Q: The target is the anaerobic benzoate catabolism transcriptional regulator from Blastochloris viridis, possibly only one domain of it.

Target sequence: MPRLSRDPQDIEVGRRIRARRLELGLSLNALAVQLELTFQQVQKYESGANRVAASRLMRIAEALHVPPSFFFPPTQESLDTNFEFLTSARALLLARAFAQIRCENTQAAIVSLVEQIAKAQADAERSN

Starting nanobody, numbered sequentially along the chain: EVQLQASGGGLVQPGGSLRLSCAASGILGRFNVTSWYRQAPGKQREVVATISRDGRIGYQDSVEGRFTISRDMAKNTVYLQMNSLKPEDTAVYFCNAKDYGPNIKSYWGQGTQVTVSS

Computed backbone of the complex, before any changes:
């Protein structure tokens, strides 16, 4: 991974790792030992120079006594209930029934039908 | 089920020494990392010393040079030798073992009180 090409989300994760480590009074070396990593690997995570794989982030969360969500502040999109439709009993029943359909052409037809119904409903609501 | 039992705490004067022991009910070598933590009243539990399966050792800055973590694989026991004790070392000390399998597992021993006061 190039040192100069840092993703802002990786920088934020690294910043939160460092902040929590310092809050706990944990040295870089001690954290590295807890993670079975080198000092340099942890340093690169904290600076955002290296992306932290999900499995390693779970170990970091355990070592720092935080839930994995600590490293990812809520975004407006994550608060917009992107998966709220999965809590509807009817939506879940539809998803389960759809999952039993194996023909791709039939799947596509059902998706197109549902999209057209939703569009028609939205158009009707806008005209009223 | 893994059981960890910490012992060796007590009351000691500043400058004194104590040796803590943590006996594991199973094979110590199966754990990825074994650590000593401490918790003073009103504070968060913090790592004091840690040792990995391959023998690498790390210390909290405030204890490095005064505390020594070690282990005896034949006795499945981890030790913390604490020298030059200070009042700020007063805390309940806990041992911890971690297993980094598909599900991360963390095991805690009972705490042992260390009090440093004149």
């Amino acid at each position: 991974m190039p040192r100069l090409s840092r993703d802002p989300q990786d920088i934020e994760v690294g910043r939160r790792i460092r902040a929590r480590r310092l809050e706990l009074g944990l040295s870089l070396n001690a954290l590295a030992v807890q993670l079975e990593l080198t000092f340099q690997q942890v340093q690169k995570y904290e600076s955002g120079a290296n992306r932290v794989a999900a499995s390693r982030l779970m170990r970091i969360a355990e070592a720092l006594h935080v839930p994995p969500s600590f490293f990812f502040p809520p975004t407006q999109e994550s608060l917009d209930t992107n998966f709220e439709f999965l809590t509807s009993a009817r939506a879940l029943l539809l998803a389960r029934a759809f999952a039993q359909i194996r023909c791709e052409n039939t799947q596509a037809a059902i998706v197109s039908l549902v999209e057209q119904i939703a569009k028609a409903q939205a158009d009707a609501e806008r005209s009223n | 089920e893994v059981q960890l039992q910490a012992s060796g705490g007590g009351l000691v004067q500043p400058g004194g020494s104590l040796r803590l022991s943590c006996a594991a009910s199973g094979i110590l070598g199966r754990f990825n990392v074994t650590s000593w933590y401490r918790q003073a009243p009103g504070k968060q539990r913090e790592v004091v010393a840690t040792i990995s399966r391959d023998g690498r050792i790390g210390y909290q800055d405030s204890v490095e040079g005064r505390f020594t973590i070690s282990r005896d694989m034949a006795k499945n026991t981890v030790y913390l030798q604490m020298n030059s004790l200070k009042p700020e070392d007063t805390a309940v000390y806990f041992c911890n073992a971690k297993d980094y399998g598909p599900n991360i597992k963390s095991y805690w021993g009972q705490g042992t009180q260390v009090t440093v006061s004149s």

No laboratory binding measurements support what follows; the structures and the verdicts on binding are all computed predictions.

The first candidate is I51L/K98A/I104T. In the nanobody, Ile51 in CDR2 only grazes the target's Val33. In CDR3, Lys98 lies against the target's Glu62, and Ile104 packs against Met58, Arg59 and Glu62. How would you rate these substitutions for predicted affinity: positive, negative or null?

A: Negative, most likely, and by a large margin. The parent sequence stays as it was. The model no longer settles on a reliable placement for the nanobody, so there are no new contacts to read. A plausible reason is that K98A removes a positive charge facing the acidic Glu62 while I104T trims a greasy side chain, but the three substitutions can't be separated.

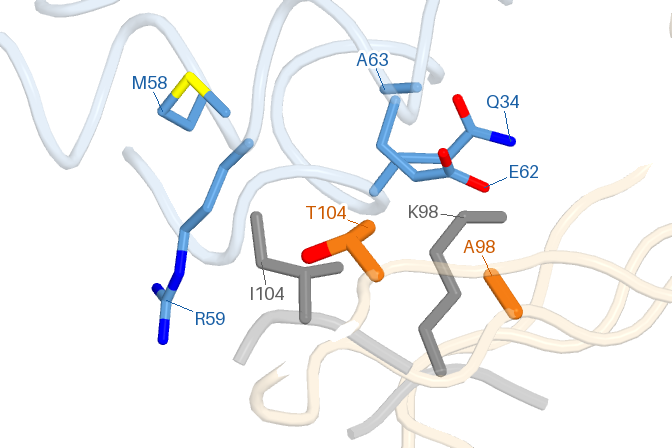
I104T and K98A near the target's Met58, Arg59 and Glu62, with old side chains in gray, new ones in orange and target residues in blue. In every panel, a dashed line is a polar contact in that particular model; a bond that most other predictions lack is treated as absent in the text.

Q: Next, I57T/Y100W on the same parent. Ile57 in CDR2 uses its backbone to hydrogen-bond the target's Asn29. Tyr100 in CDR3 has a side chain that hydrogen-bonds the backbone of the target's Gln34 and packs on Arg59. Is the predicted effect on affinity enhancing, neutral or detrimental?

A: Detrimental, and strongly so. The parent sequence is unchanged. Once again the model finds no dependable binding position. The old contacts don't explain why: Trp100 is still aromatic, and position 57 was bonding through its backbone, not its side chain.

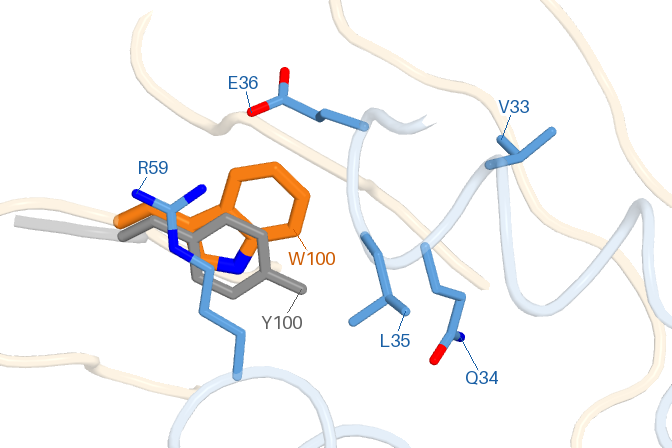
Y100W near the target's Gln34 and Arg59, with the variant laid onto the earlier design's pose.

Q: Now L28I/S52N/I57T/Y100W, still on the starting design. Leu28 in CDR1 has no steady contact with the target, and Ser52 in CDR2 just brushes the target's Val33 and Glu36. Ile57 and Tyr100 are as described before. Is predicted binding preserved in this variant?

A: Preserved and improved, a plain gain, so this becomes the parent sequence. The side chain of Asn52 now hydrogen-bonds the backbone of the target's Val33 and packs against that residue. Trp100 keeps the bond to Gln34's backbone and packs on Glu62 as well as Arg59. Thr57 keeps its backbone bond to Asn29, Ile28 still touches nothing, and the nanobody's Ser35 loses a hydrogen bond to Gln34. The previous candidate lacked only L28I and S52N, so that pair makes the difference. Asn52's new bond probably contributes, though the two are never tested apart.

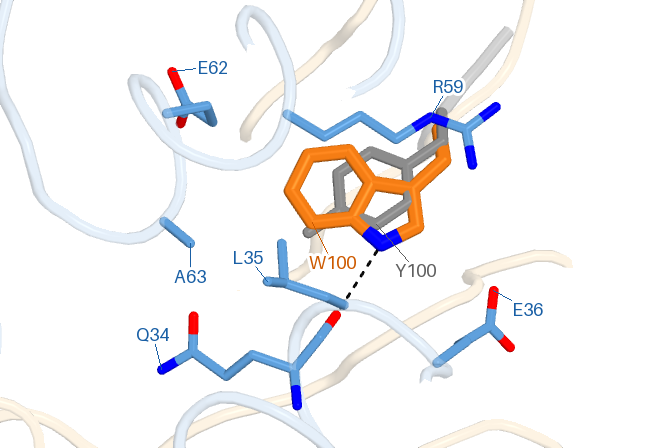
Y100W near the target's Gln34, Arg59 and Glu62, with the old binder laid onto the new pose.

Q: On that new parent, take D99N/G101S/N103D. All three positions are in CDR3, and none has a steady contact with the target. Would you call the set favourable or unfavourable for predicted binding?

A: Favourable, by a plain margin, and it is carried forward as the parent sequence. The contacts say little about why. Ser101 comes close to the target's Arg59 but only lightly, while Asn99 and Asp103 still touch nothing. The benefit belongs to the set, not to any one member.

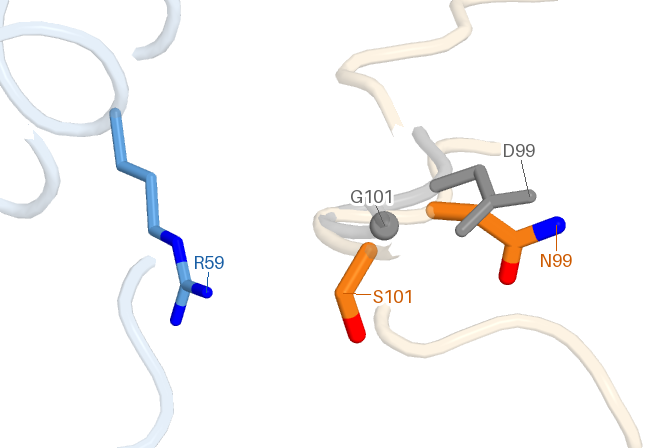
G101S and D99N near the target's Arg59.

Q: The next candidate is V33I/N52D/T57F. The nanobody's Val33, in CDR1, packs on the target's Gln34. Asn52 hydrogen-bonds the backbone of the target's Val33 and also packs on Glu36. Thr57 makes the backbone bond to Asn29. Would ordering this give me a better binder than I have now?

A: No, a much worse binder is predicted, and the parent sequence holds. No trustworthy arrangement of the complex emerges. One likely contributor is N52D, which sets a negative charge beside the target's negative Glu36, but V33I and T57F changed at the same time.

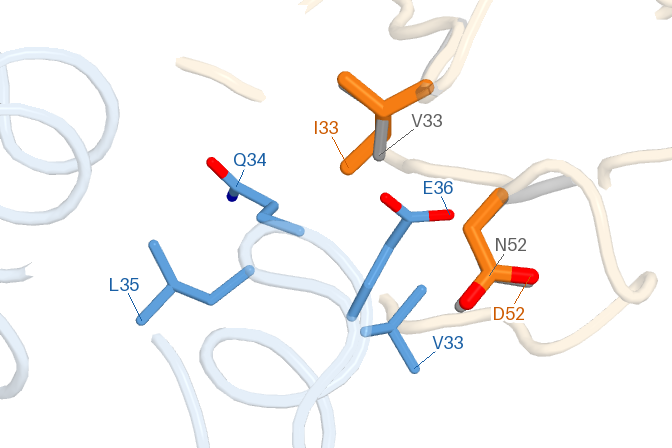
V33I and N52D near the target's Val33, Gln34 and Glu36, with the variant laid onto the earlier design's pose.

Q: Consider G58R/Y59V, at the end of CDR2. Gly58 lightly touches the target's Asn29, Ala30 and Val33, and Tyr59 lightly touches Leu26 and Ala30. Positive, negative or null for predicted affinity?

A: Negative, most likely, with a large drop. The parent sequence remains in place, and the model loses its grip on how the two proteins fit together. Glycine is the smallest residue and arginine one of the longest, so crowding against the target is a reasonable guess. Y59V could also share the blame.

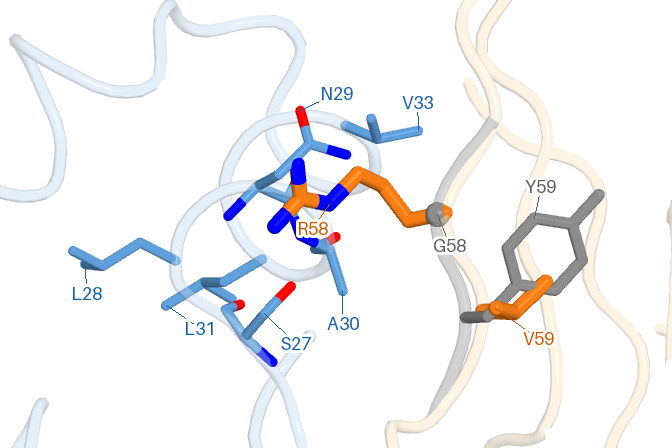
G58R and Y59V near the target's Leu26-adjacent residues Ser27 and Leu28, and Asn29, Ala30 and Val33, with the variant laid onto the earlier design's pose.

Q: Then D54S/S106K. Asp54 in CDR2 has no steady contact with the target, and Ser106 in CDR3 only skims Glu62. Is the predicted effect enhancing, neutral or detrimental?

A: Enhancing, a plain improvement, and this is the new parent sequence. Lys106 packs on the target's Glu62 and forms a salt bridge with it, as opposite charges would favour. Lys98 now forms a salt bridge with Glu62 too, Arg56 gains a hydrogen bond to Asn29, and Gln60 packs on Leu26. Ser54 still touches nothing. S106K is the likelier source of the gain, but D54S came with it.

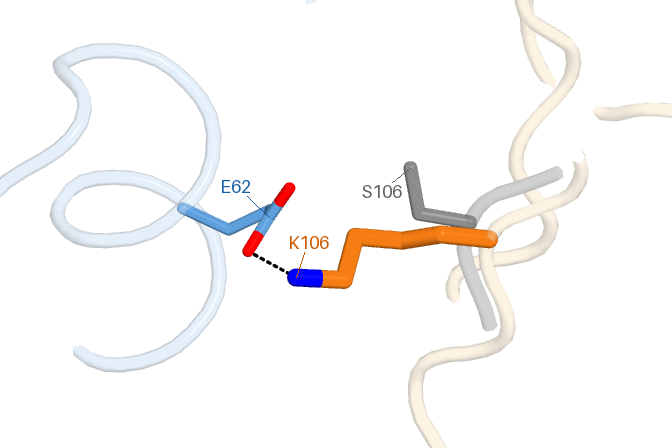
S106K beside the target's Glu62.

Q: On that parent, N32Y/T50Q/W100D/I104L. Asn32 in CDR1 hydrogen-bonds and packs on the target's Glu36. Thr50 in CDR2 packs on Val33 and Gln34. Trp100 bonds Gln34's backbone and packs on Arg59 and Glu62, and Ile104 packs on Met58, Arg59 and Glu62. Is predicted binding preserved?

A: No, it's sharply reduced, and the parent sequence is kept. The prediction offers no firm pose to inspect. W100D swaps a large aromatic for a small acid close to the target's acidic Glu62, which probably hurts, though four substitutions at once leave the cause open.

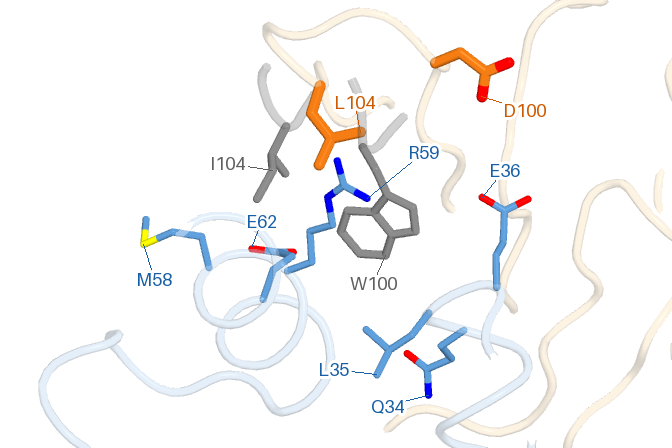
I104L and W100D near the target's Gln34, Met58, Arg59 and Glu62, with the variant laid onto the earlier design's pose.

Q: What about N32S/N52Y/T57L/G58L? Asn32 is on the target's Glu36, Asn52 on Val33 and Glu36, Thr57 bonds Asn29 through its backbone, and Gly58 grazes Asn29, Ala30 and Val33. Favourable or unfavourable for predicted binding?

A: Unfavourable, and heavily so. The parent sequence stands, and the complex can't be placed with any confidence. Two of the changes, N52Y and G58L, put much larger side chains where small ones met the target, so crowding may be involved. The individual shares are unknown.

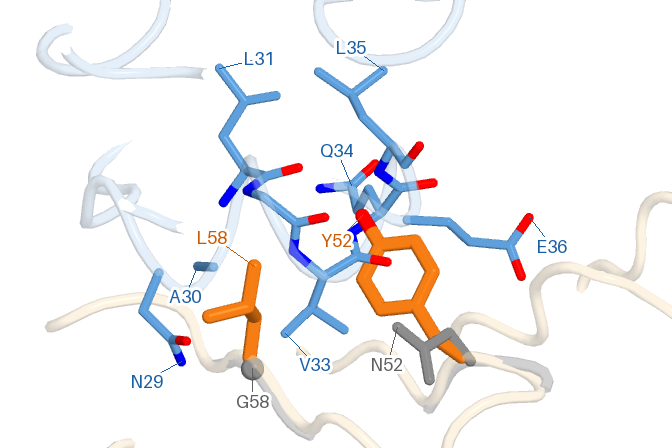
N52Y and G58L near the target's Asn29, Ala30, Val33 and Glu36, with the variant laid onto the earlier design's pose.

Q: Next is N52S/W100Y, which puts back the starting residues at both positions. Asn52 bonds the backbone of the target's Val33 and packs on Val33 and Glu36. Trp100 bonds Gln34's backbone and packs on Arg59 and Glu62. Would ordering it give me a better binder than I have now?

A: No, a worse binder is expected, though the complex still has a readable pose. The parent sequence stays. Ser52 merely brushes Val33 and Glu36, without the hydrogen bond. Tyr100 keeps its bond to Gln34's backbone and packs on Leu35 and Arg59, but no longer on Glu62. Elsewhere, the nanobody's Tyr37 loses a hydrogen bond to His65 and Arg56 loses one to Asn29, while Val47 gains packing on Gln34. Serine's shorter side chain probably accounts for the lost contact at 52; how the penalty divides between the two positions is unclear.

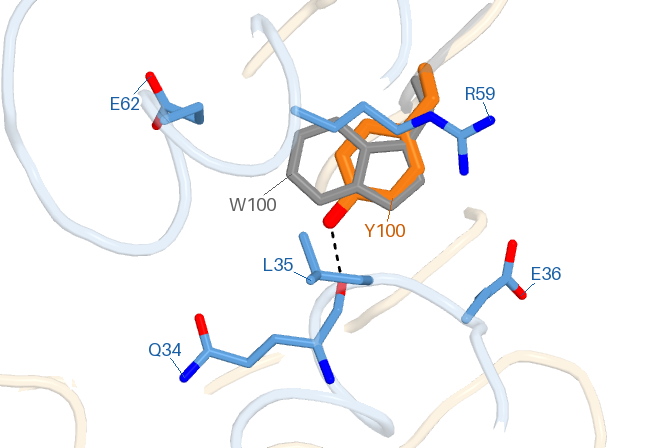
W100Y near the target's Gln34, Leu35, Arg59 and Glu62.

Q: Now T57I/N99S/W100Y/K106S. Thr57 has its backbone bond to Asn29, Asn99 has no steady contact, Trp100 is placed as before, and Lys106 packs on and salt-bridges the target's Glu62. Positive, negative or null for predicted affinity?

A: Negative, most likely, and by a wide margin, so the parent sequence is retained. Ser106 still hydrogen-bonds Glu62, but an uncharged side chain can't form the salt bridge, a likely part of the loss. Tyr100 keeps Gln34 and Arg59 but not Glu62. Ile57 keeps its backbone bond, and Ser99 touches nothing. Arg56 loses its bond to Asn29, and Gln60 loses its contacts with Leu24 and Leu26. New contacts from Ser35 to Gln34, Gln44 to Arg20 and Thr50 to Ala30 evidently don't make up for this.

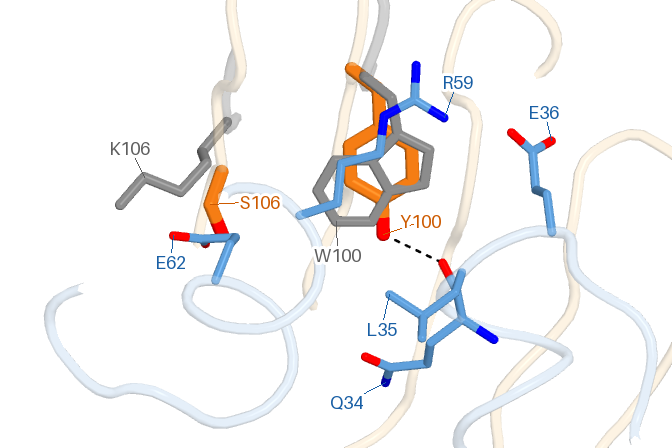
W100Y and K106S near the target's Gln34, Arg59 and Glu62.

Q: Take N32Y/N52Y/W100R. These replace the two asparagines that meet the target's Glu36, one of which also bonds Val33's backbone, and the tryptophan that sits by Gln34, Arg59 and Glu62. Enhancing, neutral or detrimental, as predicted?

A: Detrimental, with a large loss, and the parent sequence is not replaced. The model can't commit to a binding mode. W100R gives up an aromatic surface and brings a positive charge near the target's Arg59. That may hurt, though Glu62 is also close by and the two tyrosines could matter just as much.

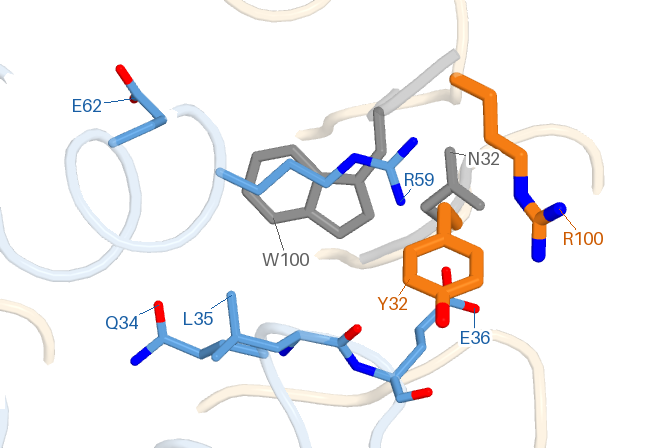
W100R and N32Y near the target's Gln34, Glu36, Arg59 and Glu62, with the variant laid onto the earlier design's pose.

Q: Then N52D/R56W, both in CDR2. Asn52 holds the target's Val33 and Glu36. Arg56 hydrogen-bonds Asn29 and the backbone of Leu37, and packs on Val33. Is predicted binding preserved?

A: No, it's greatly reduced, and the parent sequence carries on. The nanobody has no settled position in the prediction. R56W exchanges a long, charged side chain with several hydrogen bonds for a bulky, mostly nonpolar one, a likely cost. N52D again brings an acid near Glu36, so neither can be singled out.

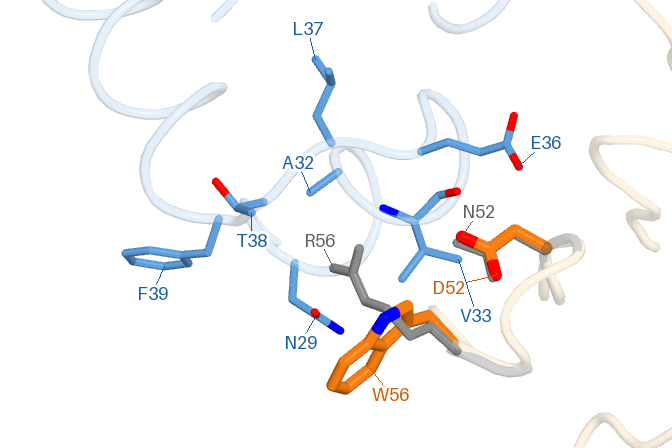
R56W and N52D near the target's Asn29, Val33, Glu36 and Leu37, with the variant laid onto the earlier design's pose.

Q: Next, T57I/W100Y/D103P. Thr57 bonds Asn29 through its backbone, Trp100 has its usual contacts with Gln34, Arg59 and Glu62, and Asp103 touches nothing steadily. Favourable or unfavourable for predicted binding?

A: Unfavourable, by a plain margin. The parent sequence is still the one to beat. Ile57 keeps the backbone bond, and Pro103 makes no contact. Tyr100 keeps Gln34's backbone and Arg59 but loses its packing on Glu62, perhaps because its ring system is smaller than tryptophan's. That is the only listed contact change, but it doesn't prove that W100Y alone is responsible.

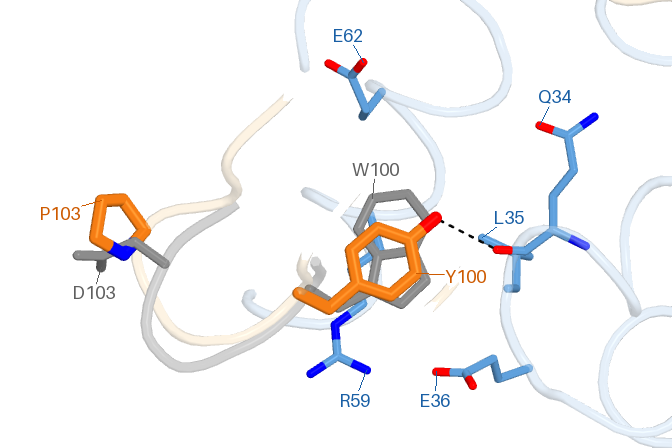
W100Y and D103P near the target's Gln34, Arg59 and Glu62.

Q: Now R56Y/T57D/G58F/S101G. Arg56 contacts Asn29, Val33 and Leu37, Thr57 bonds Asn29 through its backbone, and Gly58 grazes Asn29, Ala30 and Val33. Ser101 now hydrogen-bonds the target's Arg59. Would ordering this give me a better binder than I have now?

A: No, a far worse one is predicted, and the parent sequence stays put. No credible pose comes out. R56Y removes a positive charge and G58F adds a large ring in place of glycine, so lost bonding and crowding are both plausible. The four changes remain tangled together.

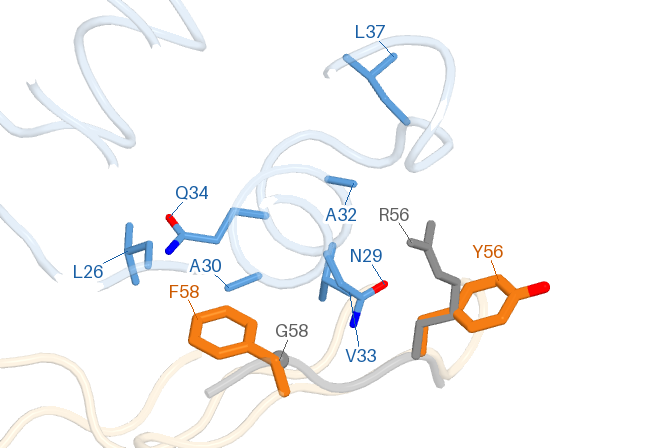
R56Y and G58F near the target's Asn29, Ala30, Val33 and Leu37.

Q: The last candidate is N32W/N52Y/T57A/S101Q. Asn32 is bonded to the target's Glu36, Asn52 to Val33's backbone, Thr57 to Asn29 through its own backbone, and Ser101 to Arg59. Positive, negative or null for predicted affinity?

A: Negative, most likely, and severely. The parent sequence survives unchanged, and the modelled complex has no reliable geometry. Large aromatics replace two compact polar residues at 32 and 52, which probably disturbs the fit around Glu36, but T57A and S101Q can't be excluded.

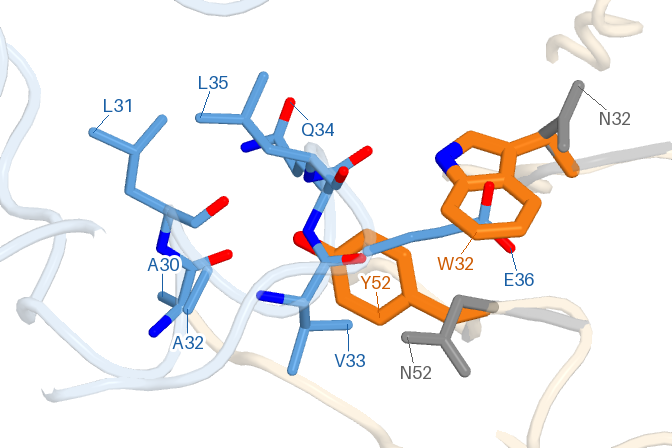
N52Y and N32W near the target's Val33, Gln34 and Glu36, with the variant laid onto the earlier design's pose.

Q: So which sequence is the overall best, and how does it differ from the start?

A: It is the D54S/S106K candidate. It carries L28I, S52N, D54S, I57T, D99N, Y100W, G101S, N103D and S106K, and is predicted to bind far better than the starting design.

Final sequence: EVQLQASGGGLVQPGGSLRLSCAASGIIGRFNVTSWYRQAPGKQREVVATINRSGRTGYQDSVEGRFTISRDMAKNTVYLQMNSLKPEDTAVYFCNAKNWSPDIKKYWGQGTQVTVSS

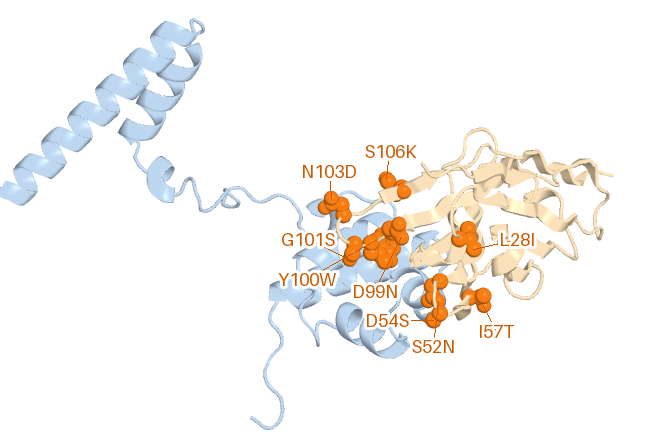
The whole final complex, with the target in pale blue, the binder in pale orange and the side chains that differ from the start as orange spheres.

Q: What does this target want from a binder?

A: The predictions favor compact, polar CDR1 and CDR2 residues over the target's Val33 to Leu37 stretch, and an aromatic plus positive charge from CDR3 over Arg59 and Glu62.

At 52, asparagine does best: serine, aspartate and tyrosine all appear only in weaker sets. Asparagine at 32 suits Glu36, and its replacements by serine, tyrosine and tryptophan all sit in failed groups. Arginine at 56 needs its charge and hydrogen bonds, and glycine at 58 seems to need its small size. Position 57 bonds through its backbone, so its side chain is harder to judge. Threonine is in the best design, and isoleucine keeps the bond.

In CDR3, tryptophan at 100 reaches Glu62 as well as Arg59, though it also appeared in an early failure, so it depends on its surroundings. Lysines at 98 and 106 answer Glu62's negative charge, and isoleucine at 104 supplies greasy packing.

What to avoid, as far as the predictions go, is acid near Glu36 or Glu62, bulk at 52 or 58, and loss of the charges at 56, 98 and 106. Nearly all of these changes were tested in groups, so each is a likely lesson, not an isolated one.